The target is an Activator of Hsp90 ATPase-like protein from Rhodobacterales.

Target sequence: MTDTKTLTFSRTLAADPDRVATALTNAAARMEWGTPDADMVVLIDGQPDPAPGVREVSTCGPRDNPYVTVHTDWIEITPSRISYAETLIAEGDAFATSLAIFTLTATGARTDLDATILVASFAGEEALAEVEGGWTHTIESLSQYVA

Starting binder sequence: MSLLERARELIAMARESEDPEVVEALLRGALREAREASGYDPETGEYVRNARGIRLEVLVLRRRNRRKSPGVKLSEEEYFALAERALERRLARR

All structures and binding changes described here are the predictions of a computational model rather than experimental observations.

The first step introduces R15Q and R55P, and the variant ranks far worse than its parent, the starting design. In the parent, binder Arg15 and Arg55 form salt bridges with target Glu91 and Glu130, respectively. The variant cannot be placed reliably on the target. Both mutations remove a positive charge facing an acidic residue, and proline may also distort the binder's third helix, which supplies most of the interface.

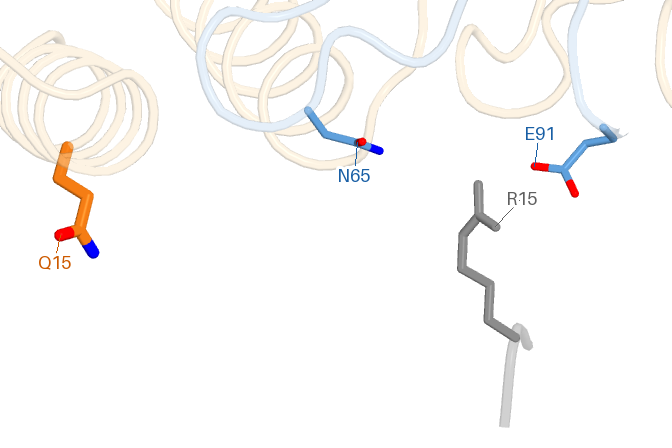
R15Q near target Asn65 and Glu91, overlaid on the parent's pose, with the old side chain in gray, the new one in orange and target residues in blue. Dashes in these pictures mark polar contacts in a single prediction; some don't hold up in repeat predictions, and the text doesn't count them.

R52M with R55G is predicted to be very damaging. Both binder arginines pair with target Glu130, and Arg52 also hydrogen-bonds to the target's backbone at Pro36 and Glu130. No convincing complex emerges for the variant, plausibly because neither methionine nor glycine can replace these charged interactions.

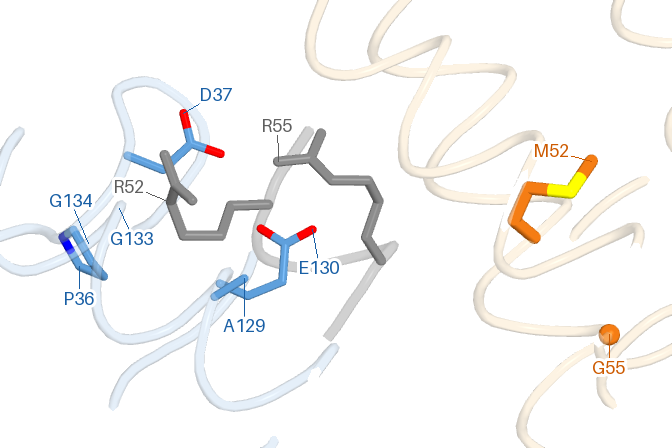
R52M and R55G overlaid on the parent's pose, near target Pro36, Asp37 and Glu130.

The predicted effect of combining E57A, L61V and R62F is strongly negative. In the parent, binder Glu57 hydrogen-bonds to target Asn65 and rests against Tyr67, binder Leu61 touches target Glu91, and binder Arg62 pairs with target Glu126. The mutations shorten the first two side chains and neutralize the third. The binding mode becomes uncertain, and no one mutation can be singled out.

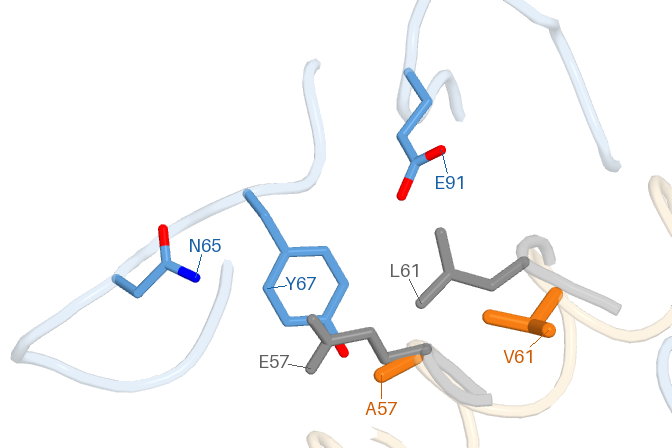
E57A and L61V with target Asn65, Tyr67 and Glu91.

A variant carrying A51G, L56Q and L59I ranks far worse. Binder Ala51 only grazes the target, whereas Leu56 lies against target Phe95 and Ala127, and Leu59 against target Glu126 and Ala127. The variant has no dependable pose. A polar glutamine may suit the nonpolar patch poorly, while glycine and isoleucine both favor a helix less than the residues they replace.

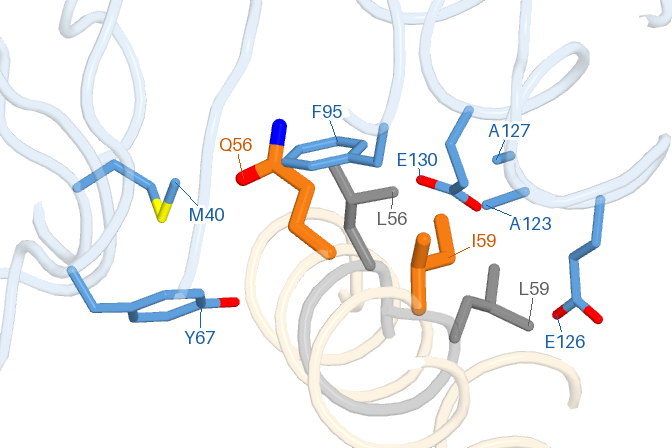
L56Q and L59I with target residues including Phe95, Glu126 and Ala127.

Together, N50L, R63K and R64K are predicted to be advantageous. At binder position 50, asparagine's hydrogen bond to target Asp37 gives way to leucine packing against target Asp39, Met40 and Pro62. Binder Lys63 still touches target Ala123 but lacks the arginine's hold on Phe122, while binder Lys64 adds a salt bridge to its predecessor's contacts with target Glu91.

Nearby, binder Arg52 lets go of target Pro36 and Asp37, and binder Val48 meets target His137. Binder Glu46 settles against target Asp37, close to the like charge of Asp39. The new nonpolar packing and salt bridge may both contribute, but their effects are not separated. This variant becomes the parent.

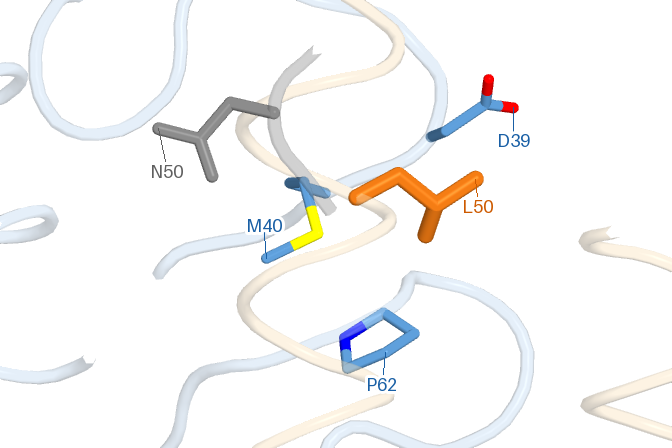
N50L with target Asp39, Met40 and Pro62, the old binder overlaid on the new pose.

E57F and R67K are jointly predicted to be very harmful. Phenylalanine cannot reproduce the hydrogen bond from binder Glu57 to target Asn65, and lysine shortens the side chain with which binder Arg67 reaches target Asp93. Either could matter, but the modelled complex is too uncertain to show which.

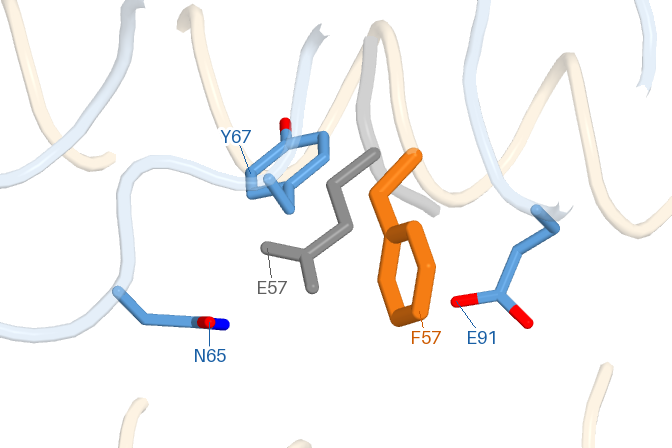
E57F with target Asn65, Tyr67 and Glu91.

On its own, R52K ranks far worse. In this parent, binder Arg52 forms a salt bridge with target Glu130, hydrogen-bonds to that residue's backbone and to His137, and lies against Gly133. With lysine, the binder finds no well-defined position. Positive charge alone thus appears insufficient: the site probably needs arginine's reach and its flat guanidinium group, which donates hydrogen bonds in several directions.

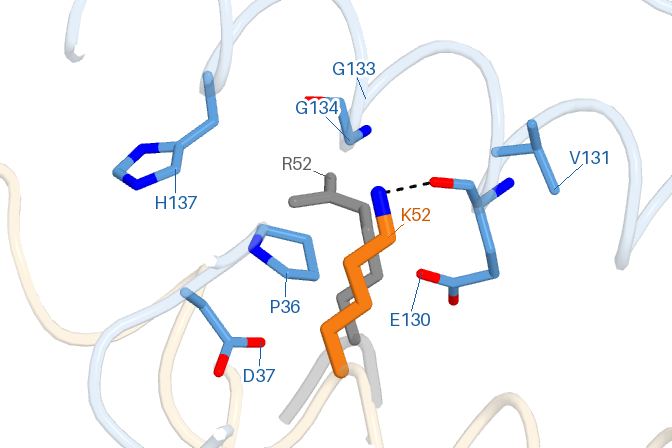
R52K with target residues including Glu130, Gly133 and His137.

L59F has a negative predicted effect. The binder's new phenylalanine keeps leucine's contacts with target Glu126 and Ala127 and extends to Glu130, while binder Arg8 comes to rest on target Asp64. However, binder Glu46 and Val48 separate from target Asp37 and His137. The larger ring may shift the helix enough to outweigh its added packing.

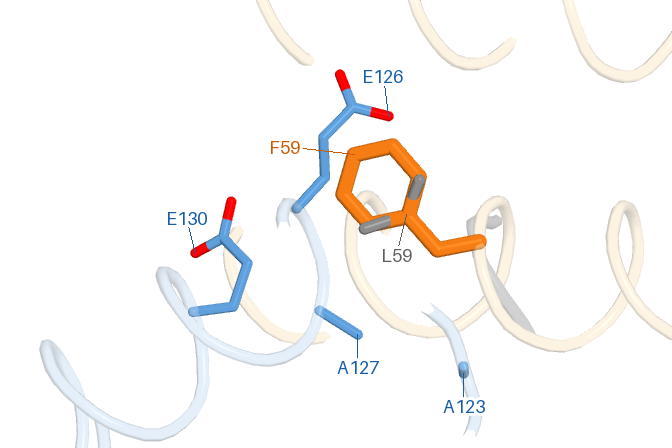
L59F with target Ala123, Glu126, Ala127 and Glu130.

The combination of L59A, V60D and K64R is predicted to be severely damaging. In the parent, binder Val60 sits against target Ala90, Glu91 and Phe95, so aspartate would bring a negative charge into a largely nonpolar site beside a glutamate. Alanine also removes most of binder Leu59's packing surface, and the reversion at binder position 64 may cost the salt bridge to target Glu91. No credible pose remains to distinguish these explanations.

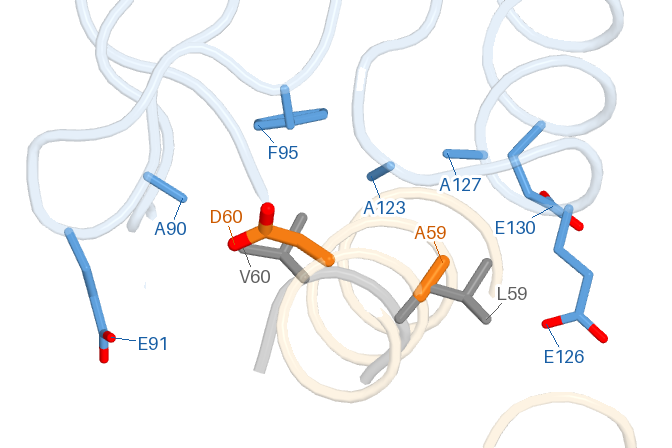
L59A and V60D with target residues including Ala90, Glu91, Phe95 and Ala127.

With R52F, K63R and F80Y, the design ranks far worse. Binder Phe52 lies against target Glu130 and Gly134 but makes none of arginine's polar interactions. Binder Arg63 recovers the hydrogen bond to the backbone of target Phe122, and position 80, in the binder's fourth helix, has no lasting target contact with either residue. Given the R52K result, the loss of Arg52 is the likeliest cause.

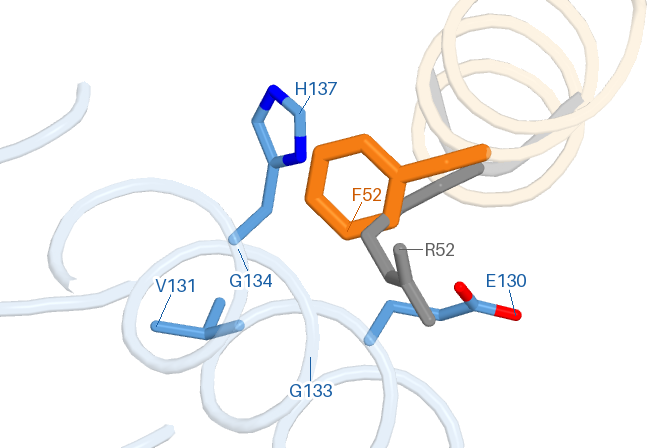
R52F with target residues including Glu130, Gly134 and His137.

L50I, L56V and K64M together have a strongly negative predicted effect. Binder Ile50 gains a backbone hydrogen bond to target Asp37 but loses Met40 and Pro62. Binder Val56 retains target Phe95 and Glu130 without reaching Ala127 or Val131, and binder Met64 touches target Glu91 without a salt bridge or hydrogen bond. Binder Glu46 and Val48 also disengage, although Arg52 regains its bond to target Pro36. Side-chain shape and length seem to matter here, beyond simple hydrophobicity.

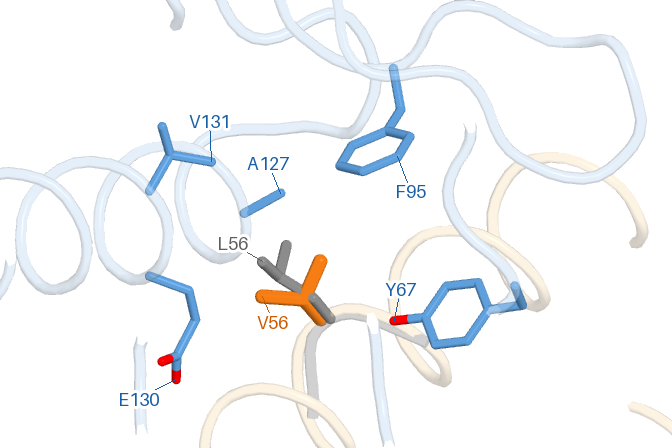
L56V with target residues including Phe95, Ala127 and Val131.

The single mutation V60S is predicted to be very harmful. Serine is smaller and more polar than the binder valine that covers target Ala90, Glu91 and Phe95, and the variant yields no trustworthy complex. Since serine is uncharged, this suggests that losing the nonpolar packing is costly even without the repulsion expected of aspartate.

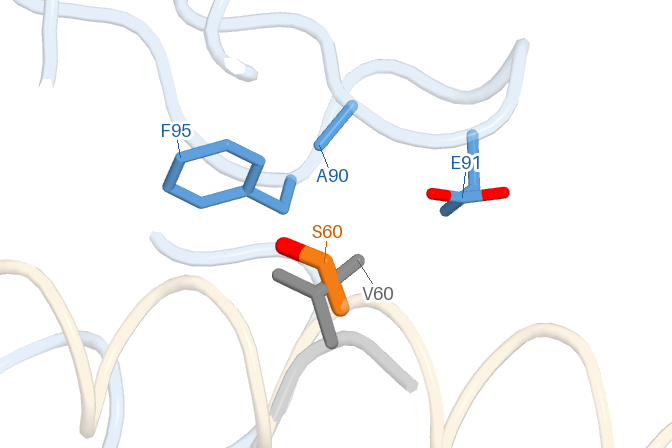
V60S with target Ala90, Glu91 and Phe95.

K63L ranks worse than the parent. Both binder side chains touch target Ala123, so the local contacts do not explain the result. Elsewhere, binder Arg52 and Ile54 pick up target Gly134 and Pro62, while binder Glu46 and Val48 lose target Asp37 and His137. A positive charge may simply be preferable facing this acidic surface.

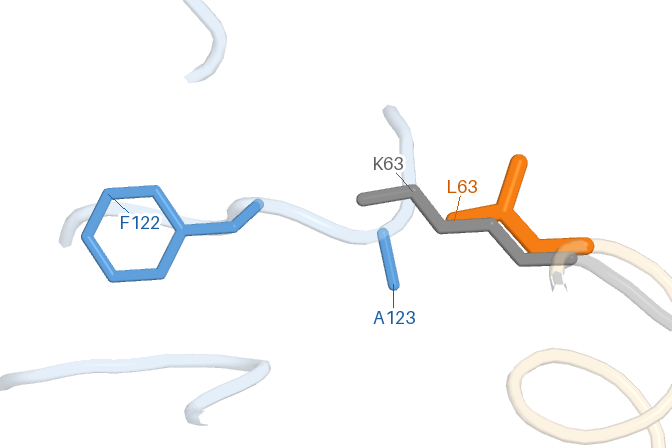
K63L with target Phe122 and Ala123.

G53S is predicted to be helpful. Binder Ser53 keeps glycine's backbone hydrogen bond to target Tyr67 and adds packing against target Met40 and Pro62, while binder Lys63 gains contact with target Phe122. A small side chain probably fills space that glycine leaves empty, and it may also steady the helix. The mutation is carried into the new parent.

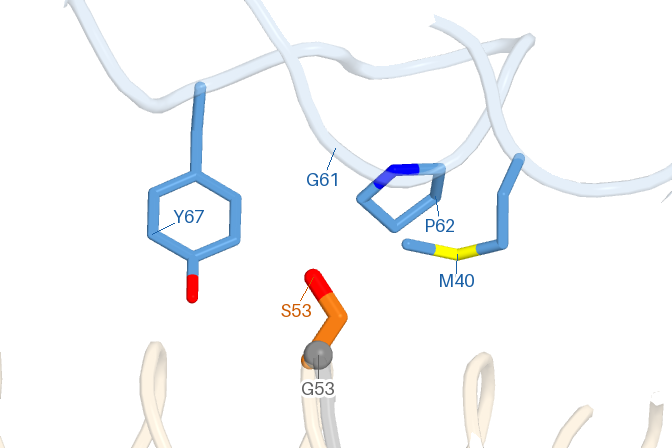
G53S with target Met40, Gly61, Pro62 and Tyr67.

Pairing L50F with L61I is predicted to be highly damaging. Binder Ile61 touches target Glu91 as leucine does, but binder Phe50 keeps no stable contact where leucine meets target Asp39, Met40 and Pro62. Binder Val48 and Arg52 also lose target His137, and binder Arg49 loses target Pro36. These changes cluster around position 50, suggesting that the ring fits poorly, although it is not tested alone.

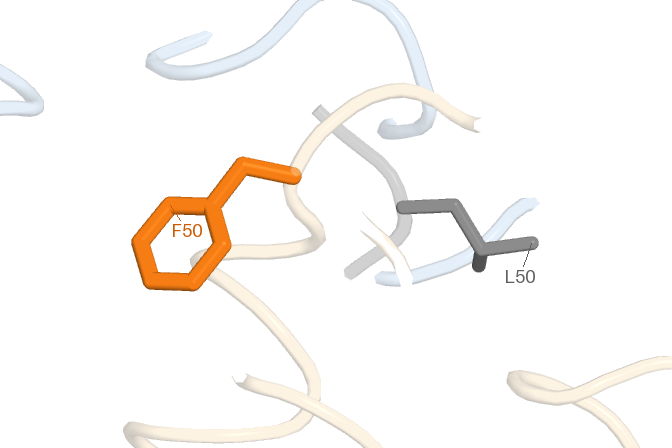
L50F, with the old binder overlaid on the new pose and no target residue near enough to draw.

The R49Y and R52H variant ranks far worse. Binder Tyr49 preserves arginine's packing on target Pro36 and His137 and adds Met40. Binder His52 still hydrogen-bonds to target Glu130, but loses the salt bridge and the contacts with Gly133 and His137, from which binder Val48 also separates. A shorter, mostly neutral histidine appears to be another inadequate substitute for Arg52, though the tyrosine may share responsibility.

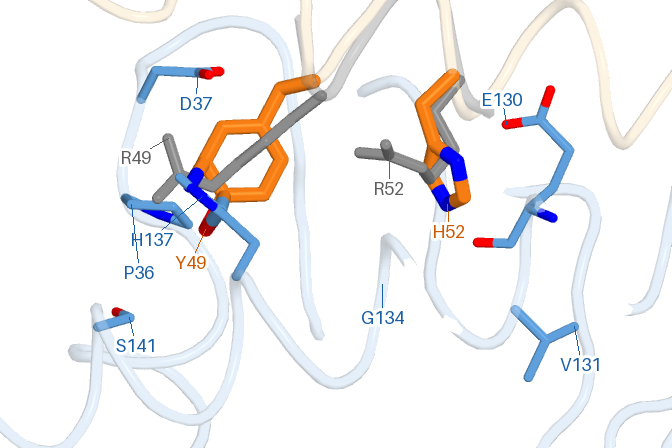
R49Y and R52H with target residues including Pro36, Glu130 and His137.

For S53A with I54Y, the predicted effect is positive. Binder Ala53 retains serine's packing on target Met40 and Pro62 and the backbone hydrogen bond to Tyr67, so the hydroxyl seems dispensable. Binder Tyr54 rests against target Pro62, where isoleucine has no persistent contact. Aromatic rings pack well on proline and alanine favors helices, so either mutation could contribute. Both are retained in the parent.

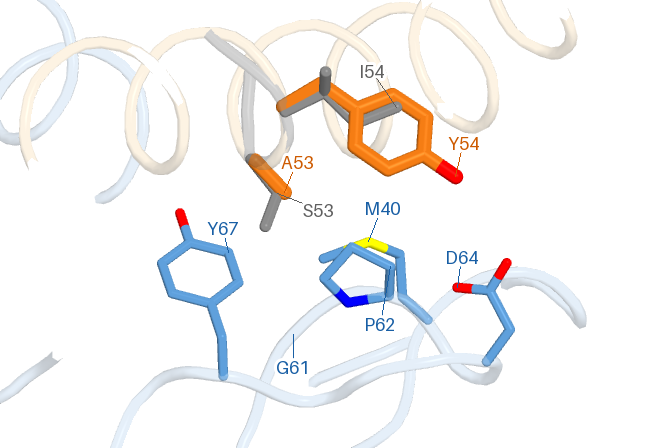
S53A and I54Y with target residues including Met40, Pro62 and Tyr67.

L56A is predicted to be very harmful. Binder Leu56 spans target Phe95, Ala127 and Glu130, and trimming it to a methyl group leaves the complex without a reliable pose. Alanine suits a helix well, so lost packing is the probable cause, consistent with the variants containing glutamine or valine here.

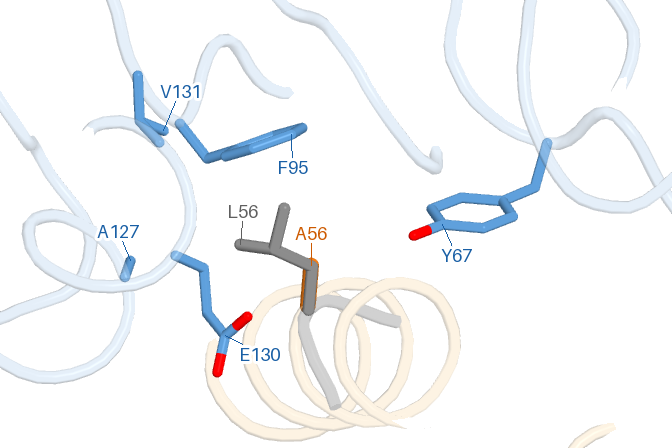
L56A with target residues including Phe95, Ala127 and Glu130.

The best design overall carries N50L, G53A, I54Y, R63K and R64K. It ranks far better than the starting binder, and its interface is predicted with confidence.

Final binder sequence: MSLLERARELIAMARESEDPEVVEALLRGALREAREASGYDPETGEYVRLARAYRLEVLVLRKKNRRKSPGVKLSEEEYFALAERALERRLARR

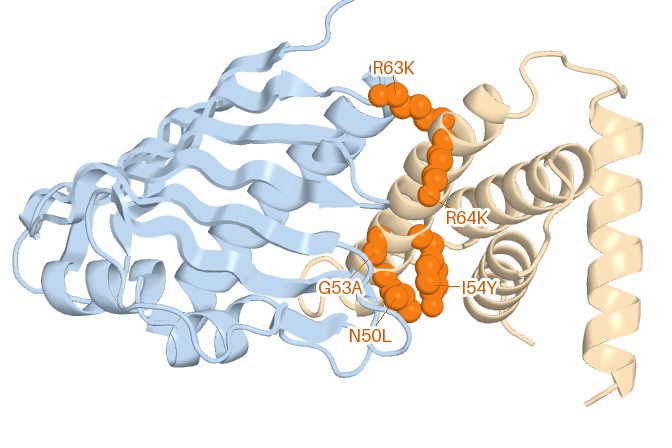
The final complex, with the target in pale blue, the binder in pale orange and side chains that differ from the start as orange spheres.

The predictions favor a binder helix that combines closely fitted nonpolar side chains with positive charges facing the target's acidic residues. Single mutations give the clearest evidence: binder Arg52 for target Glu130 and His137, and binder Leu56 and Val60 for the patch around target Phe95. Binder position 59 prefers leucine to phenylalanine, and position 63 prefers lysine to leucine. Around target Met40 and Pro62, the favored arrangement is a small side chain at binder position 53, flanked by Leu50 and Tyr54, although those two are supported only in combination.

The best model also keeps binder Glu57 against target Asn65 and Tyr67, along with salt bridges from binder Arg8 to target Asp64, Arg15 and Lys64 to Glu91, Arg35 to Glu126, Arg55 to Glu130 and Arg67 to Asp93. Their individual importance is untested. The predictions argue against replacing binder Arg52, even with lysine, and against smaller or polar residues at binder positions 56 and 60. They also disfavor an aromatic ring at 59 and, less certainly, a ring at 50 or a proline or glycine in place of Arg55.